Sequence changes in a minibinder directed at GemA

The target is the regulatory protein GemA from Antarcticimicrobium sediminis, or possibly one domain of it. The site is a largely helical, arginine-rich surface with hydrophobic patches, extending to the C-terminal tail. The binder is a helical minibinder of 92 residues. All structures and outcomes here are computed predictions, and none has been tested by experiment.

Target sequence: MARTLQRKIFAGCRELGLDADARHDLQLAATGKESLSEMSEVELTLVINRLKESGFNATSRGGKGRKKAPRADIRFCHVMWRLLHENGTVRQPGAAGLNAFIRKQFEKAWGYVPVDIDTMTEWSQIRDVVEALKGWCAREQIELDQ

Starting binder sequence: NKKKKRKEVGLRMARILMEILKLEGMEEGTQESIAEEMAMYIPPDMSRVKALMLVDVVEEIIEMIEEMGNLPEEVKELLKELKREIEEMKKL

Each trial alters the best design so far, called the parent sequence, and is compared with it. Changed positions always belong to the binder.

1. Changing E to Y at position 27, in the loop between helices 1 and 2, leaves the design about level with the parent sequence, which is retained. The glutamate only grazes target K8 and A11, whereas the ring rests against both. Binder E60 meanwhile loses its salt bridge to target R14, which may offset the added packing.

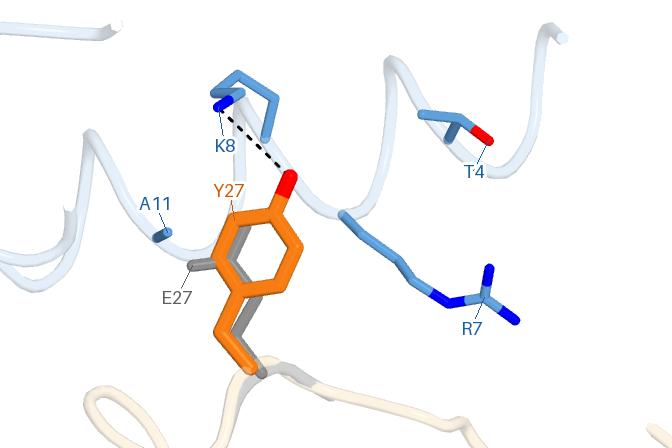
E to Y at position 27 beside target R7, K8 and A11, with the old side chain in gray, the new one in orange and target residues in blue. The close-ups each come from a single predicted structure, whose polar contacts are dashed; only those that persist from model to model count as bonds in the text.

2. With N to S at position 1, M to Q at position 64 and E to D at position 67, the design scores above the parent sequence and replaces it. Position 1 stays out of contact. In helix 3, Q64 keeps the methionine's packing on target F10 and R23 but gives up I9 and C13. The shorter D67 preserves the salt bridge to target R23 and adds hydrogen bonds with S35 and the S37 backbone, while binder E63 takes over the bond to target H24. This closer polar fit is a plausible cause, though no change is tested alone.

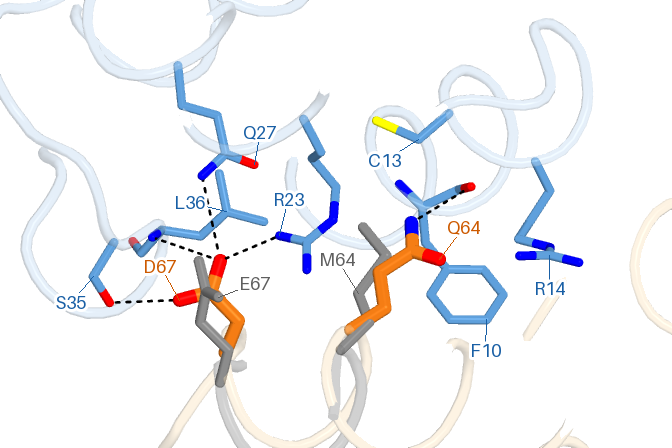
E to D at position 67 and M to Q at position 64, near target F10, R23, Q27, S35 and L36.

3. The change M to I at position 26 scores on a par with the parent sequence and is not kept. This loop residue still lies against target F10 but no longer reaches R7. Binder T30 gains packing on target A11 and R14, perhaps in compensation.

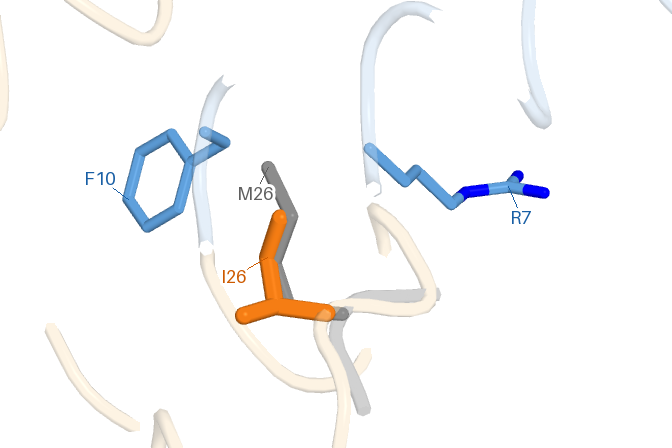
M to I at position 26, with target R7 and F10.

4. Together, V to I at position 49, I to T at position 61 and L to Y at position 71 score above the parent sequence, and all are carried forward. Early in helix 3, I49 occupies the same hydrophobic patch as the valine, formed by target F76, V79 and L144, and adds a backbone hydrogen bond to L144. T61 keeps contact with target F10 but leaves R14, which binder T30 and S33 now engage. Position 71 still only brushes target R3. This trial alone cannot apportion the gain.

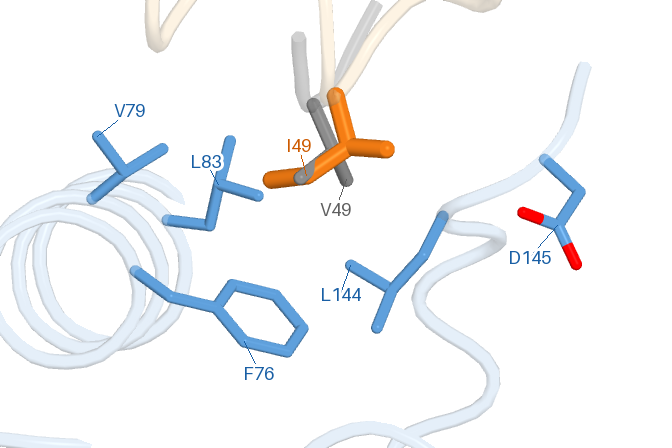
V to I at position 49, among target F76, V79, L83 and L144.

5. Combining S to Y at position 33, R to I at position 48 and D to Y at position 56 puts the design far below the parent sequence, so it is discarded. In helix 2, Y33 trades hydrogen bonds with target R14 and R71 for packing on R14 and R66. In helix 3, Y56 forfeits the aspartate's salt bridges to target R75 and R82, while I48 preserves the contacts with target Q146. Losing polar partners for these arginines is the likeliest cost.

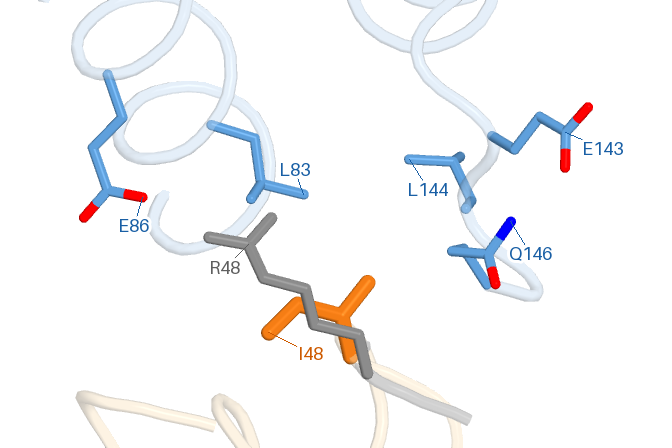
R to I at position 48, near target E86, E143 and Q146.

6. Changing D to N at position 45 makes no appreciable difference, and the parent sequence stands. Neither residue in this loop touches the target consistently, so removing the charge disturbs no contact.

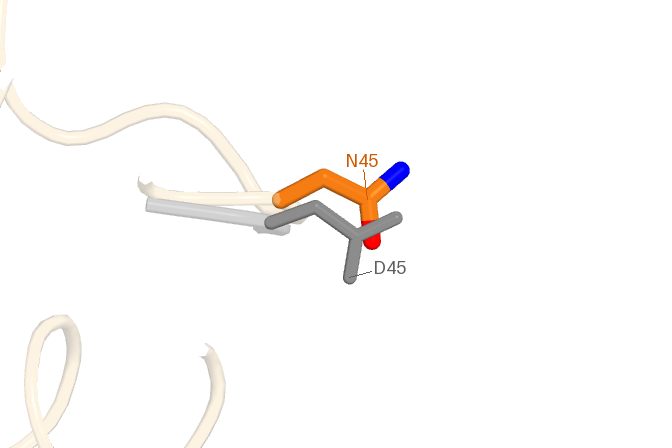
D to N at position 45, with no target residue close enough to draw.

7. The reversal I to V at position 49 scores below the parent sequence and is rejected. Valine still meets target F76, V79 and L144, but the backbone bond to L144 disappears, as does the packing of binder L52 on target L83. This isolates one change from trial 4 and suggests that isoleucine's extra carbon helps seat helix 3 against the patch and the tail.

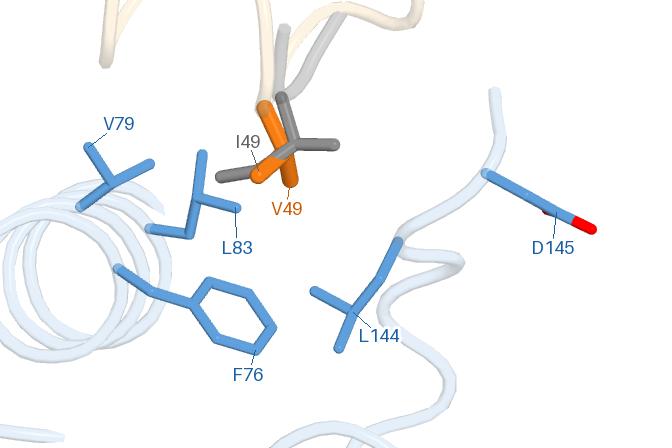
I to V at position 49, among target F76, V79, L83 and L144.

8. A design with M to F at position 26, V to F at position 57 and D to E at position 67 scores below the parent sequence and is dropped. F26 keeps the methionine's partners. In helix 3, F57 reaches target R14 as well as R75, while binder T30 and S33 lose contacts with R14. E67 retains the salt bridge to target R23 but turns to H24, abandoning Q27, S35, L36 and S37. Either crowding at R14 or the longer acid could be responsible.

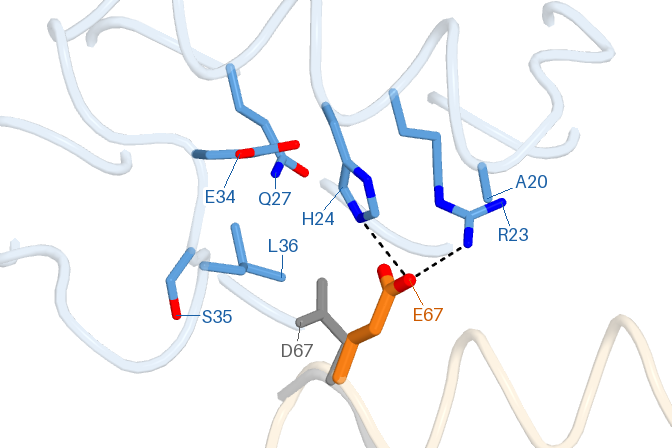
D to E at position 67, near target R23, H24, Q27, S35 and L36.

9. With E to S at position 27, the design scores below the parent sequence, which remains in place. The glutamate's light touch on target R7, K8 and A11 is gone. Binder L21 also leaves target F10, and binder I49 loses its backbone bond to target L144, so the effect seems to spread beyond the loop.

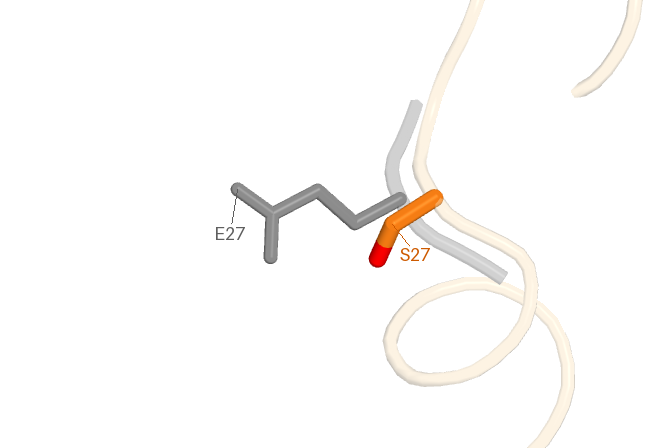
E to S at position 27, with the old binder laid onto the new pose and no target residue close enough to draw.

10. The changes K to R at position 5, M to Y at position 26 and V to F at position 57 score below the parent sequence and are not adopted. Position 5, in helix 1, makes no lasting contact, and Y26 covers target R7 and F10 as methionine does. F57 again reaches target R14 as binder T30 and S33 lose contacts there. The pattern of trial 8 thus recurs with D67 intact, implicating the ring at 57, the ring at 26, or both.

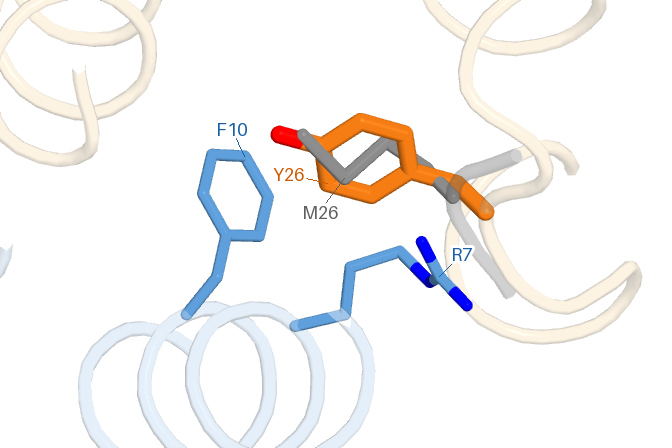
M to Y at position 26, with target R7 and F10.

11. Making E to L at position 24, E to Q at position 63 and G to F at position 69 leaves the design far below the parent sequence, and it is set aside. E24, in helix 1, loses its salt bridge to target R3 and its bond with R7. Q63 holds neither target R23 nor H24, and the loop at 69 loses its backbone bond to target R3. The whole binder shifts, probably because several polar anchors vanish together.

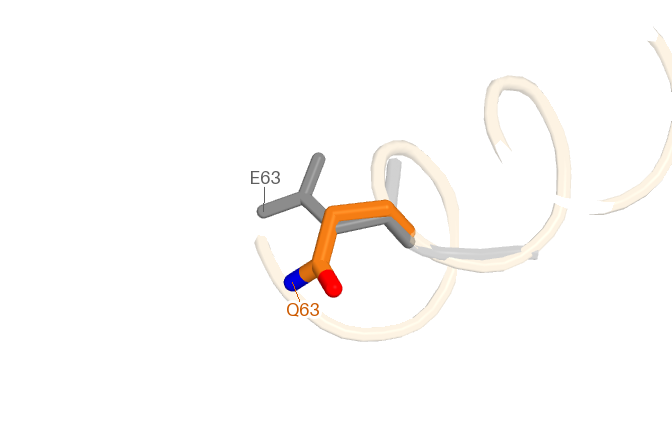
E to Q at position 63, with the old binder laid onto the new pose and no target residue close enough to draw.

12. The change E to D at position 27 scores about level with the parent sequence and is not carried forward. Aspartate keeps the charge and just reaches target A11. Since tyrosine is also tolerated in an earlier background and serine is not tolerated here, some reach toward the target may matter more than charge alone.

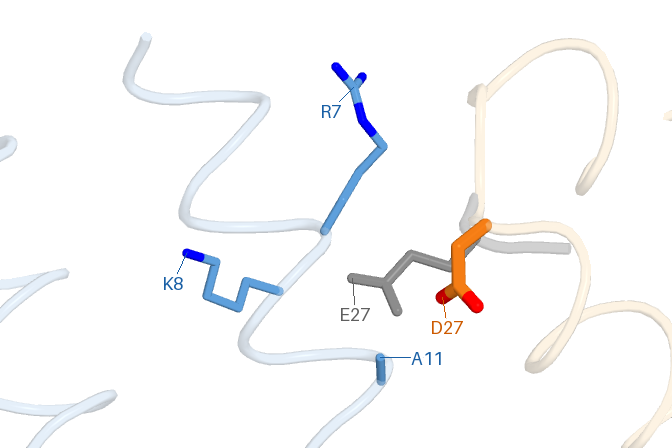
E to D at position 27, beside target R7, K8 and A11.

13. With R to L at position 48, the design roughly matches the parent sequence, which is retained. Leucine preserves both the packing and the backbone hydrogen bond with target Q146. The arginine's charge appears dispensable, which points toward positions 33 and 56 as the trouble in trial 5.

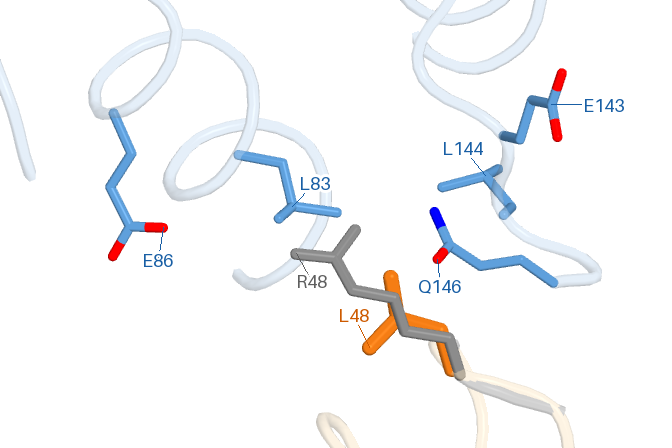
R to L at position 48, near target E86, E143 and Q146.

14. Together, M to F at position 26, E to Y at position 37 and V to A at position 57 score far below the parent sequence and are discarded. F26 and A57 keep the partners of the residues they replace. In helix 2, however, Y37 offers only a hydrogen bond to target R75, where glutamate forms salt bridges with both R14 and R75. That lost charge is a likely contributor. Binder T30 and S33 again lose contacts with R14, now without F57, adding suspicion to the ring at 26.

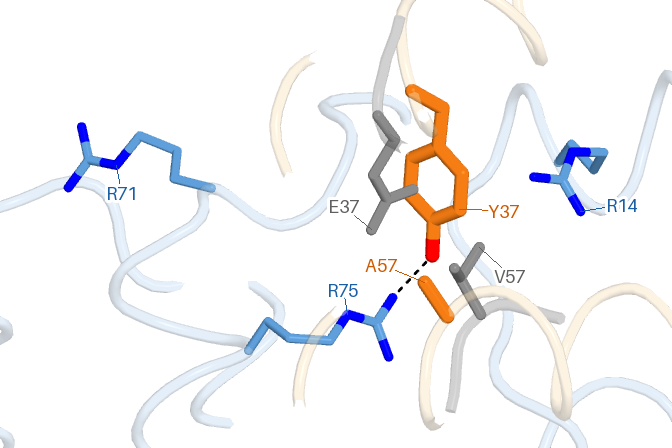
E to Y at position 37 and V to A at position 57, with target R14, R71 and R75.

15. The change A to K at position 39 scores above the parent sequence and becomes the new parent. Neither side chain at this helix 2 position has a steady partner on the target, so the contacts do not explain the gain.

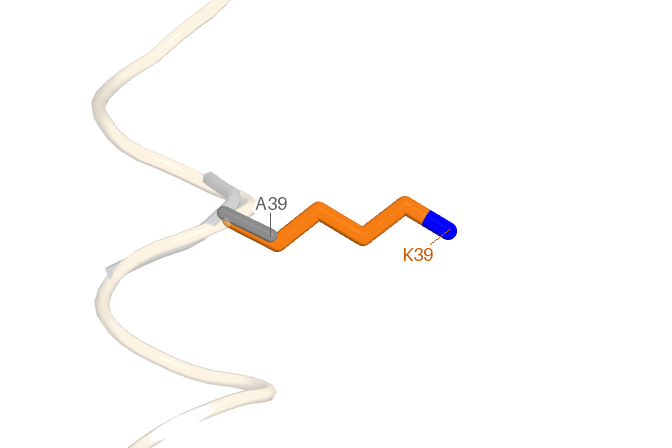
A to K at position 39, with no target residue close enough to draw.

16. With S to D at position 33, I to Y at position 49 and D to E at position 67, the design scores far below the parent sequence and is rejected. D33 gains salt bridges to target R14, K68 and R71. Y49, however, loses target V79, and E67 again leaves target Q27 and the S35 to S37 stretch. The new charge pairs do not rescue the design, perhaps because both larger residues fit poorly.

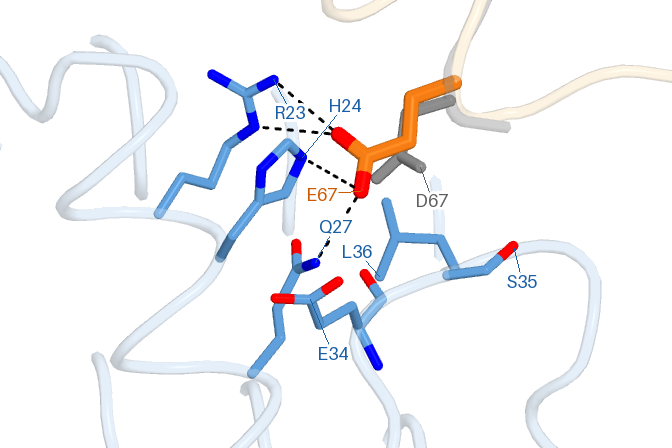
D to E at position 67, near target R23, H24, Q27, S35 and L36.

17. The lone change M to L at position 68, at the end of helix 3, scores far below the parent sequence and is not kept. Leucine retains the packing and backbone bonds with target R3 and Q6, so local contacts do not account for the drop. Binder T30, E37 and Y41 lose packing on target R14, R71 and A72, respectively, hinting that the branched side chain alters how the binder sits.

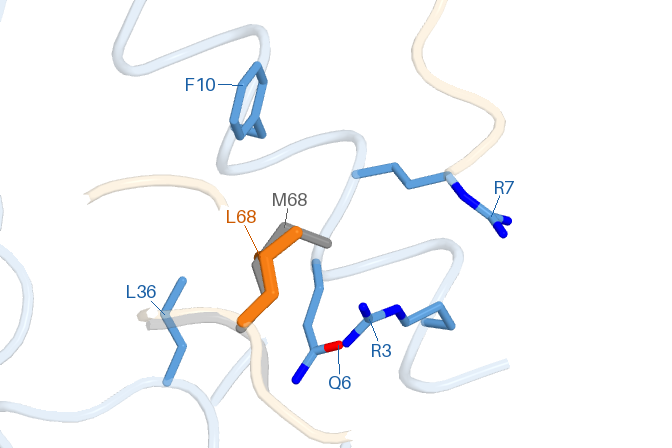
M to L at position 68, near target R3, Q6 and F10.

18. Combining E to G at position 27, E to R at position 63 and M to L at position 68 scores far below the parent sequence, which stands. G27 loses touch with the target. R63 gives up the bonds to target R23 and H24 and brings a positive charge near R23, while L68 keeps only its packing on target Q6. Since L68 alone causes a large drop, the cost of the other changes is uncertain.

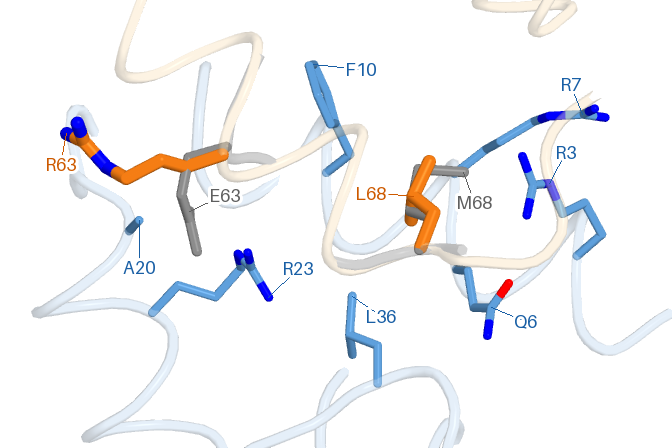
M to L at position 68 and E to R at position 63, near target R3, Q6, A20 and R23.

The best design is that of trial 15, which also carries the changes from trials 2 and 4. It scores far above the starting sequence, and its interface is predicted with confidence.

Final binder sequence: SKKKKRKEVGLRMARILMEILKLEGMEEGTQESIAEEMKMYIPPDMSRIKALMLVDVVEETIEQIEDMGNYPEEVKELLKELKREIEEMKKL

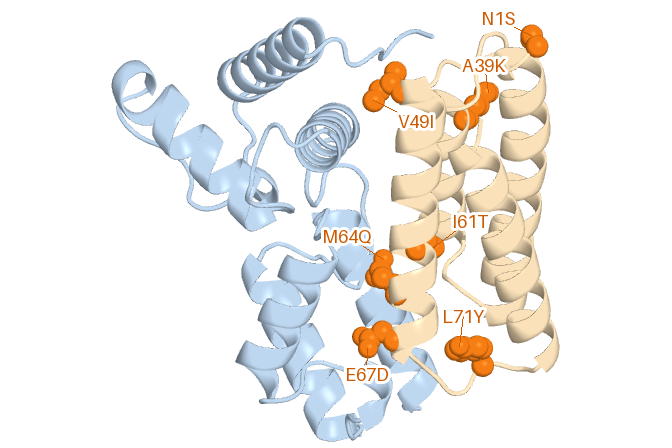
The final complex, with the target in pale blue, the binder in pale orange and side chains that differ from the start as orange spheres.

For this target, the predictions favor hydrophobic contacts of well-matched size, flanked by acids that meet its arginines. Single changes support isoleucine over valine at binder position 49, on target F76, V79 and L144, and methionine over leucine at 68, against target R3 and Q6. They also favor lysine at 39, for reasons that remain unclear. Binder L52 and M53 extend the packing around the F76 patch, while L21, M26, T30 and I34 cover target F10.

Evidence for the polar positions comes mostly from combined changes. It favors binder E24 facing target R3, E37 and D56 facing R75, and E63 facing R23, with the short D67 fitting between target R23 and the S35 to S37 stretch. Binder positions 45 and 48 tolerate some variation. The predictions argue against removing these acids, lengthening the one at 67, reducing position 27 to serine, or introducing aromatic rings at 26, 49 and 57, although those rings are tested only alongside other changes.